Client: A lone histidine sits in a loop beside a helix, at the site of interest on a putative glutaredoxin from Metakinetoplastina. What does a nanobody need to fit there?

The target sequence is: MNNALDPAKAPQFLDMMLRRNKMVMVSATYCQFCTKLKMLLIELKHRFVSLEIDIIPNGREVFAEVVGRTGVHTVPQVFLNGKYFGGYDELVAMYRAGHLSAEIERG

The starting nanobody is: EVQLLESGGGEVQPGGSLRLSCAASGFTLSDYLMSWYRQAPGKQREWVSTIFPDGRIEYAESVKGRFTISRDNAKNTLYLQMSSLRAEDTAVYYCATMDPIRLDIDTGDGGYWGQGTLVTVKP

Co-folded model of the target and the binder:
């Protein structure tokens, strides 16, 4: 457990993060769309944890695990209750339609 | 050098079956995450399935129960067995792998892609 950032441990680390947190954003610190989405969620007062894959040790292995599960090669990727919820375009579309907060609370 | 070469595409009737192959060279296929993607004319590339180095498998909901990903490590070859084919499965199918060291997170570049094989399900 203390070595969850080991490449052989990337699935366990991701599962732990998804299990312990209702909303997890897979993110990179330099990514503008990640920053914009964080600011939107903060404004709407929704809590989340971000995994900054450019910072954490073995971040590229963690991201490979995410890509393998979702087929999506880019950030941000948001998980809600352990399930892939969407990326930037999807959440912004929900927001513009007036449904984002309701979708987060429903699910 | 890394190469991925798909084959097995062709025409099939609705409800039919095809088996796609992806021969890998330049790396050991079982050490890497391997995926199938597809792209229909005028549409964005769509993820189909992944097999992980440890043998775990994931499917897109649209193909679950109809498609089976597998590999033959001795032949360094990835497979996609497709059954109960529908018109919406018509696409060019690509195999791909991702090298996490080379991945450009912003663009998604850093993987290796095959040239694709066309699957046509007659209407």
């Amino acid at each position: 457990m203390n070595n969850a950032l080991d490449p052989a441990k990337a699935p366990q680390f991701l599962d732990m993060m998804l299990r312990r947190n209702k909303m997890v954003m897979v993110s990179a610190t330099y990514c503008q769309f990640c920053t914009k989405l964080k600011m939107l969620l903060i404004e709407l007062k929704h809590r989340f944890v971000s995994l900054e894959i450019d910072i954490i040790p073995n971040g590229r292995e963690v991201f490979a695990e995410v890509v393998g599960r979702t087929g999506v090669h880019t950030v941000p990727q948001v998980f809600l209750n352990g399930k892939y919820f969407g990326g930037y375009d999807e959440l912004v579309a929900m927001y513009r339609a007036g449904h984002l907060s309701a979708e987060i609370e429903r699910g | 050098e890394v190469q991925l070469l798909e084959s097995g595409g062709g025409e099939v009737q609705p409800g039919g079956s095809l088996r796609l192959s992806c021969a890998a060279s330049g790396f050991t296929l079982s050490d890497y995450l391997m995926s199938w993607y597809r792209q229909a004319p005028g549409k964005q590339r769509e993820w189909v399935s992944t097999i992980f180095p440890d043998g775990r498998i994931e499917y897109a909901e649209s193909v679950k129960g109809r498609f089976t990903i597998s590999r033959d490590n001795a032949k360094n070859t990835l497979y996609l067995q497709m059954s109960s084919l529908r018109a919406e499965d018509t696409a060019v199918y690509y195999c791909a792998t991702m090298d996490p060291i080379r991945l450009d997170i912003d663009t998604g570049d850093g993987g290796y892609w095959g040239q694709g094989t066309l699957v046509t399900v007659k209407p």

Consultant: We can compare each mutant with the parent sequence, meaning the best design so far. Every structure and every effect on binding here is a computed prediction, not a measurement. Residues are numbered sequentially along each chain, without an antibody scheme. The starting nanobody has no reliable placement on the target.

Client: The first mutant carries L103->I and G111->V, both in the binder's CDR3. How does it fare?

Consultant: Predicted binding is far stronger, and this becomes the parent sequence. The nanobody now takes up a defined position, with I103 and V111 both against that histidine, target H73, and a backbone hydrogen bond linking I103 to target R60. Branched hydrophobic side chains plausibly suit the histidine ring, and valine offers surface that glycine lacks, but neither replacement can be credited alone.

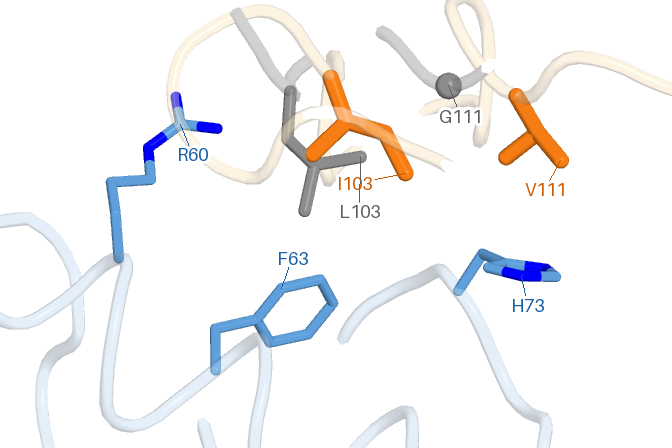
Binder replacements L103->I and G111->V near target R60, F63 and H73, with old side chains in gray, new ones in orange and target residues in blue. Throughout, dashed lines are the polar contacts of just the one model drawn; the text goes by what most predictions agree on, which may be fewer bonds.

Client: What about D106->T, in the same loop?

Consultant: That mutant is expected to be a much weaker binder. In the parent sequence, D106 rests against target Y30; with threonine, the nanobody has no dependable position at all. That one contact does not explain so large a loss.

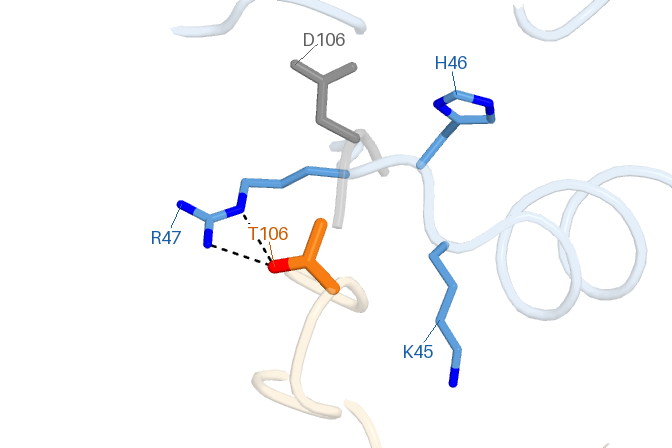
D106->T, with the old binder overlaid on the new pose and target K45, H46 and R47 drawn.

Client: And an aromatic ring there, D106->F?

Consultant: It is predicted to bind far more weakly. Phenylalanine could in principle stack on target Y30, where the aspartate lies, but no convincing complex emerges. The parent sequence keeps D106.

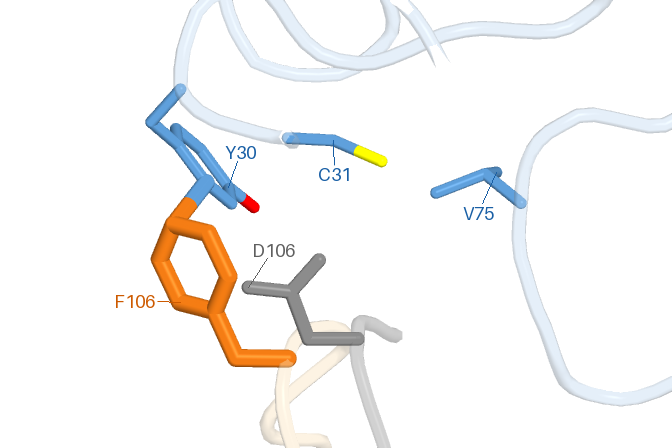
D106->F beside target Y30, C31 and V75.

Client: How does T50->S in CDR2 do together with I101->F in CDR3?

Consultant: Predicted binding is much weaker, and the placement becomes uncertain. Binder T50 lies against target G68 and hydrogen bonds to its backbone, while I101 only grazes target R60. Serine keeps the hydroxyl but drops a methyl group that may help position it, although the added ring could also be responsible.

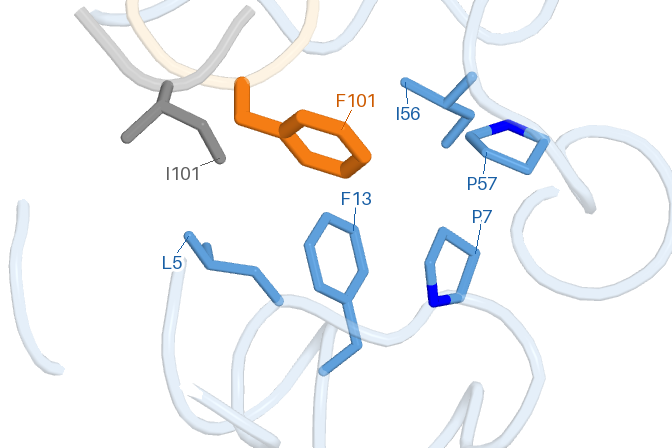
I101->F, with the old binder overlaid on the new pose and target L5, P7 and F13 drawn.

Client: What does E58->N in CDR2 do?

Consultant: This mutant is predicted to bind more tightly, and N58 is carried forward. The glutamate leans on target R69, whereas the asparagine hydrogen bonds to the backbone of target G68. Glycine leaves its backbone accessible, and a short, neutral amide seems to gain more from that than an acid gains from lying beside an arginine.

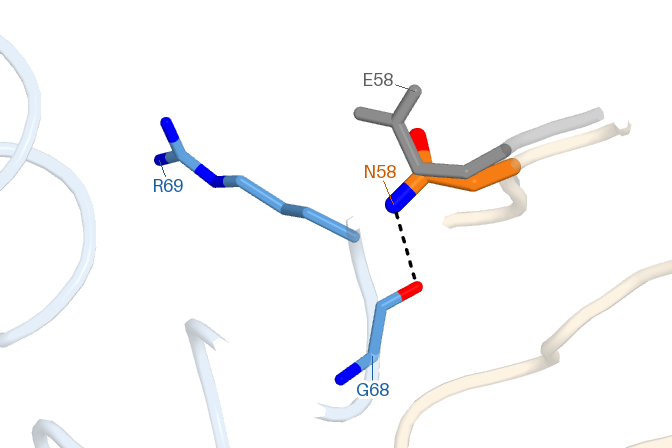
E58->N with target G68 and R69.

Client: Staying in CDR2, what happens with R56->V?

Consultant: The expected result is a far weaker binder, with no settled position. Binder R56 touches target P11 and forms a salt bridge with target E65, though it also lies near the like charge of target R69. Valine has neither the reach nor the charge, which suggests that those contacts outweigh any repulsion.

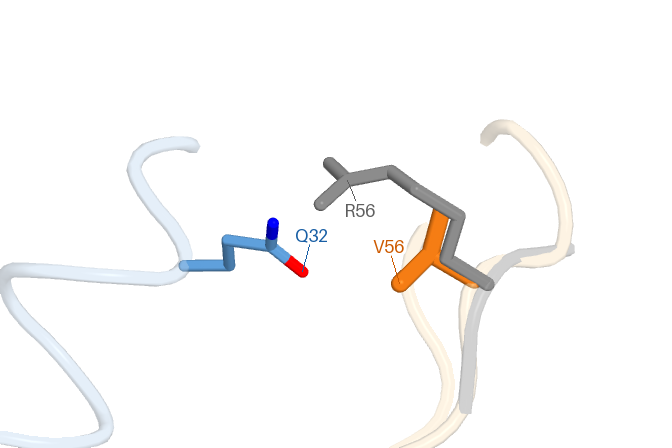
R56->V, with the old binder overlaid on the new pose and target Q32 drawn.

Client: Suppose CDR3 takes I103->Y and T107->G.

Consultant: Predicted binding is far weaker. Y103 keeps the backbone bond to target R60, meets target F63 and hydrogen bonds to the backbone of H73, while G107 gives up a faint contact with target T74. Elsewhere, binder I105 leaves target F63, L33 leaves target V67, and N58 loses its bond to G68. The tyrosine may displace its neighbours, or the glycine may loosen the loop.

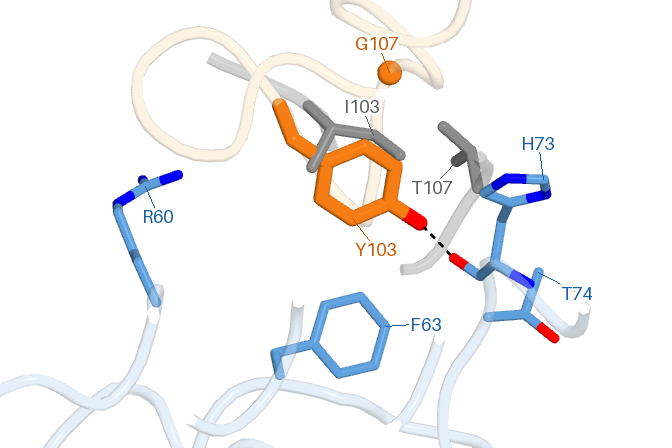
I103->Y and T107->G among target R60, F63, H73 and T74.

Client: What comes of pairing T50->S with R56->Y?

Consultant: The pair is predicted to bind much more weakly, and cannot be placed with any certainty. Tyrosine cannot reproduce the salt bridge to target E65, and serine trims the side chain lying on target G68. Either could matter, since the serine is not tested by itself.

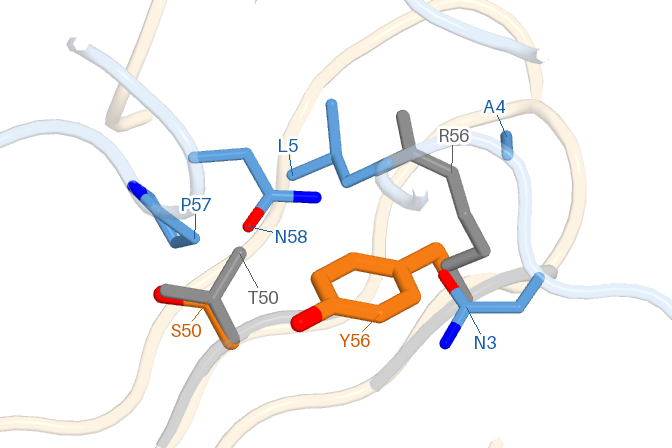
R56->Y and T50->S, with the old binder overlaid on the new pose and target N3, A4 and L5 drawn.

Client: And I101->F with I105->R, both in CDR3?

Consultant: This is expected to be a much weaker binder. F101 makes fuller contact with target R60. R105 retains the backbone pairing with target V75 and still reaches target I53 and F63, but no longer nestles against V75. Binder P100 also loses target A64, and I103 loses its bond to R60. A charge in that hydrophobic patch is a likely cost, though the phenylalanine may contribute.

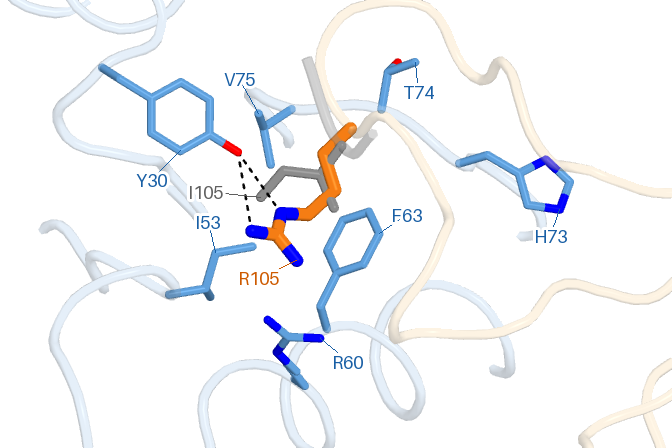
I105->R with target residues including I53, R60, F63 and V75.

Client: How about D106->I with V111->Y?

Consultant: Predicted binding is much weaker. Locally little seems amiss: I106 touches target C31 as well as Y30, and Y111 stays on target H73. However, binder L33 slides from target A64 and V67 to G68, and N58 loses its hydrogen bond. The replacements may shift how the whole nanobody sits on the helix.

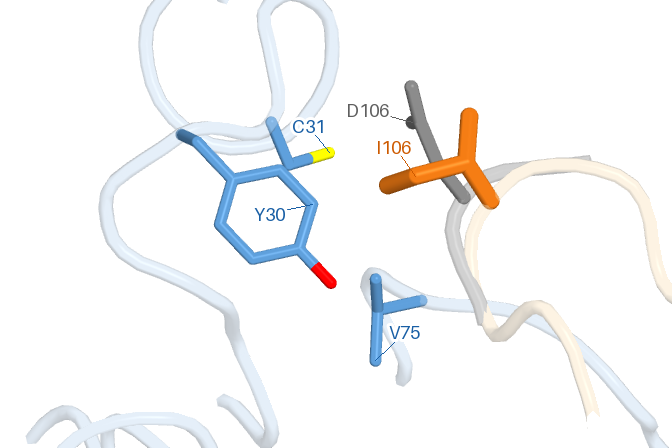
D106->I near target Y30, C31 and V75.

Client: What do I103->W and D106->Y give?

Consultant: A mutant predicted to bind far more weakly. W103 keeps the bond to target R60, reaches target I53 and F63, and bonds to the backbone of H73. Y106 adds a bond to the backbone of target Y30, and binder M98 picks up F63. Yet binder I105 trades I53 and F63 for Y30, and L33 loses target V67. As with tyrosine, a large ring at 103 appears to take the place of I105, so new contacts need not mean a better fit.

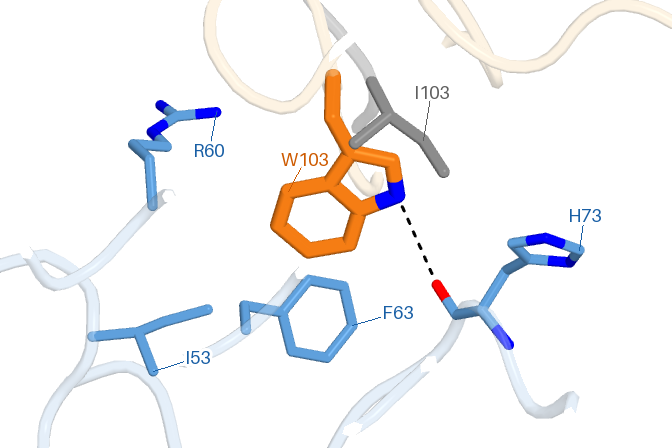
I103->W with target I53, R60, F63 and H73.

Client: Does N58->Q in CDR2 make a difference?

Consultant: Predicted binding is weaker. The glutamine only brushes target G68 and R69, without the asparagine's hydrogen bond, and binder L33 loses target V67. The amide is the same, so the extra methylene probably carries it out of bonding position.

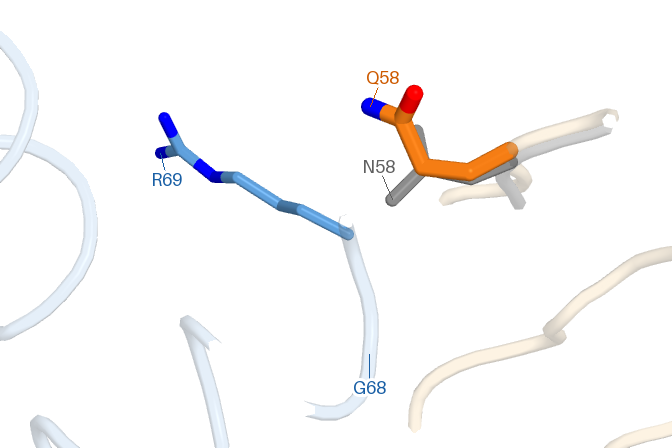
N58->Q beside target G68 and R69.

Client: What about R56->P?

Consultant: It is expected to be a far weaker binder, and no trustworthy arrangement appears. Like valine and tyrosine, proline removes the charge that pairs with target E65, and it may also distort CDR2. All three results are consistent with that salt bridge being important.

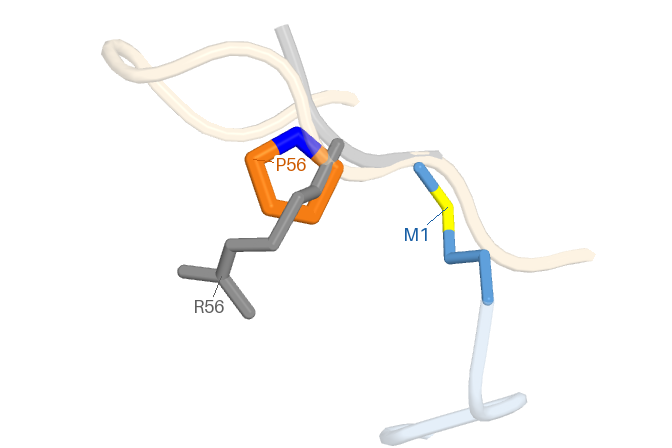
R56->P, with the old binder overlaid on the new pose and target M1 drawn.

Client: How do T50->D and F52->L fare in CDR2?

Consultant: Predicted binding is far weaker, with no well-defined complex. In the parent sequence, F52 covers target E65 and G68, while T50 bonds to the G68 backbone. Leucine lacks the flat face that can lie along a helix, and a charged aspartate cannot donate a hydrogen bond as threonine can. Their effects cannot be separated here.

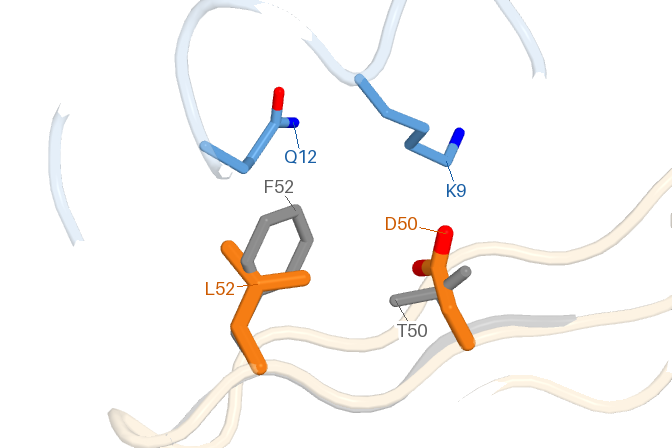
F52->L and T50->D, with the old binder overlaid on the new pose and target K9 and Q12 drawn.

Client: What happens with M98->F and D106->T in CDR3?

Consultant: The mutant is predicted to bind more tightly and becomes the parent sequence. F98 keeps methionine's contacts with target A64 and V67 and adds H73, while T106 touches target C31 as well as Y30. Binder I103 gains target F63, although L33 lets go of A64 and V67. The ring plausibly bridges the target's helix and loop. D106->T alone is strongly unfavourable in an earlier parent lacking both F98 and N58, so its effect seems to depend on its surroundings.

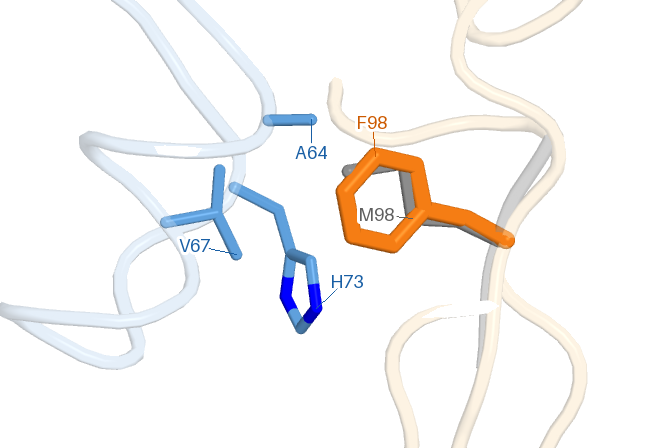
M98->F with target A64, V67 and H73.

Client: And I101->S with T106->V?

Consultant: Predicted binding is about the same, so the parent sequence stands. S101 skims target R60 just as isoleucine does, and V106 keeps the contacts with target Y30 and C31. This suggests that neither bulk at 101 nor the hydroxyl at 106 matters much in this setting.

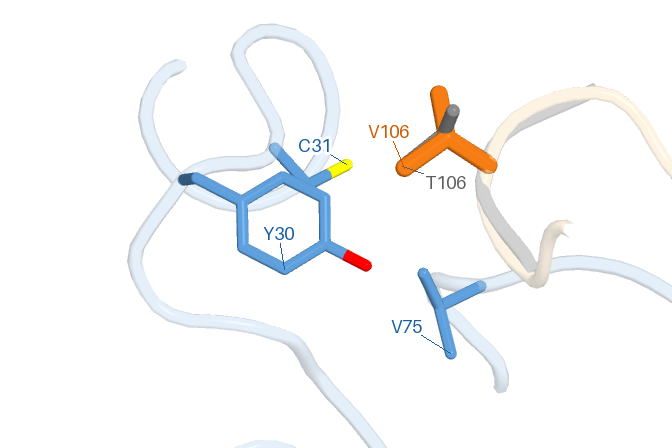
T106->V near target Y30, C31 and V75.

Client: Which design comes out best overall?

Consultant: The one carrying L103->I, G111->V, E58->N, M98->F and D106->T. It is expected to be a far stronger binder than the start, and its interface is modelled with confidence.

Its sequence is: EVQLLESGGGEVQPGGSLRLSCAASGFTLSDYLMSWYRQAPGKQREWVSTIFPDGRINYAESVKGRFTISRDNAKNTLYLQMSSLRAEDTAVYYCATFDPIRIDITTGDGVYWGQGTLVTVKP

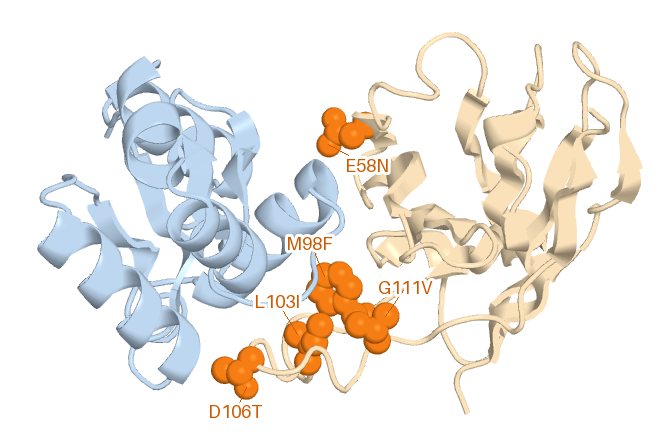
The whole final complex, with the target in pale blue, the binder in pale orange and the side chains that differ from the start as orange spheres.

Client: So what does this target want from a binder?

Consultant: The predictions favor surrounding target H73 with hydrophobic and aromatic side chains: binder F98, I103 and V111, along with framework Y37 and W113, which no mutant tests. They also favor an aliphatic I105 that lies against target I53, F63 and V75 while pairing with the V75 backbone.

Along the target's helix, they favor binder T50 and N58 as short hydrogen-bonding partners for the G68 backbone, the flat ring of F52 beside them, and a positive R56 opposite target E65. Alongside F98, a small branched residue at binder 106 suits target Y30 and C31.

The things to avoid, judging partly from paired replacements, are large rings at binder 103 or 106, a charge at 105, a longer side chain at 58 and loss of the arginine at 56. In these predictions, added bulk is welcome only where I105 and the bonds to target G68 stay in place.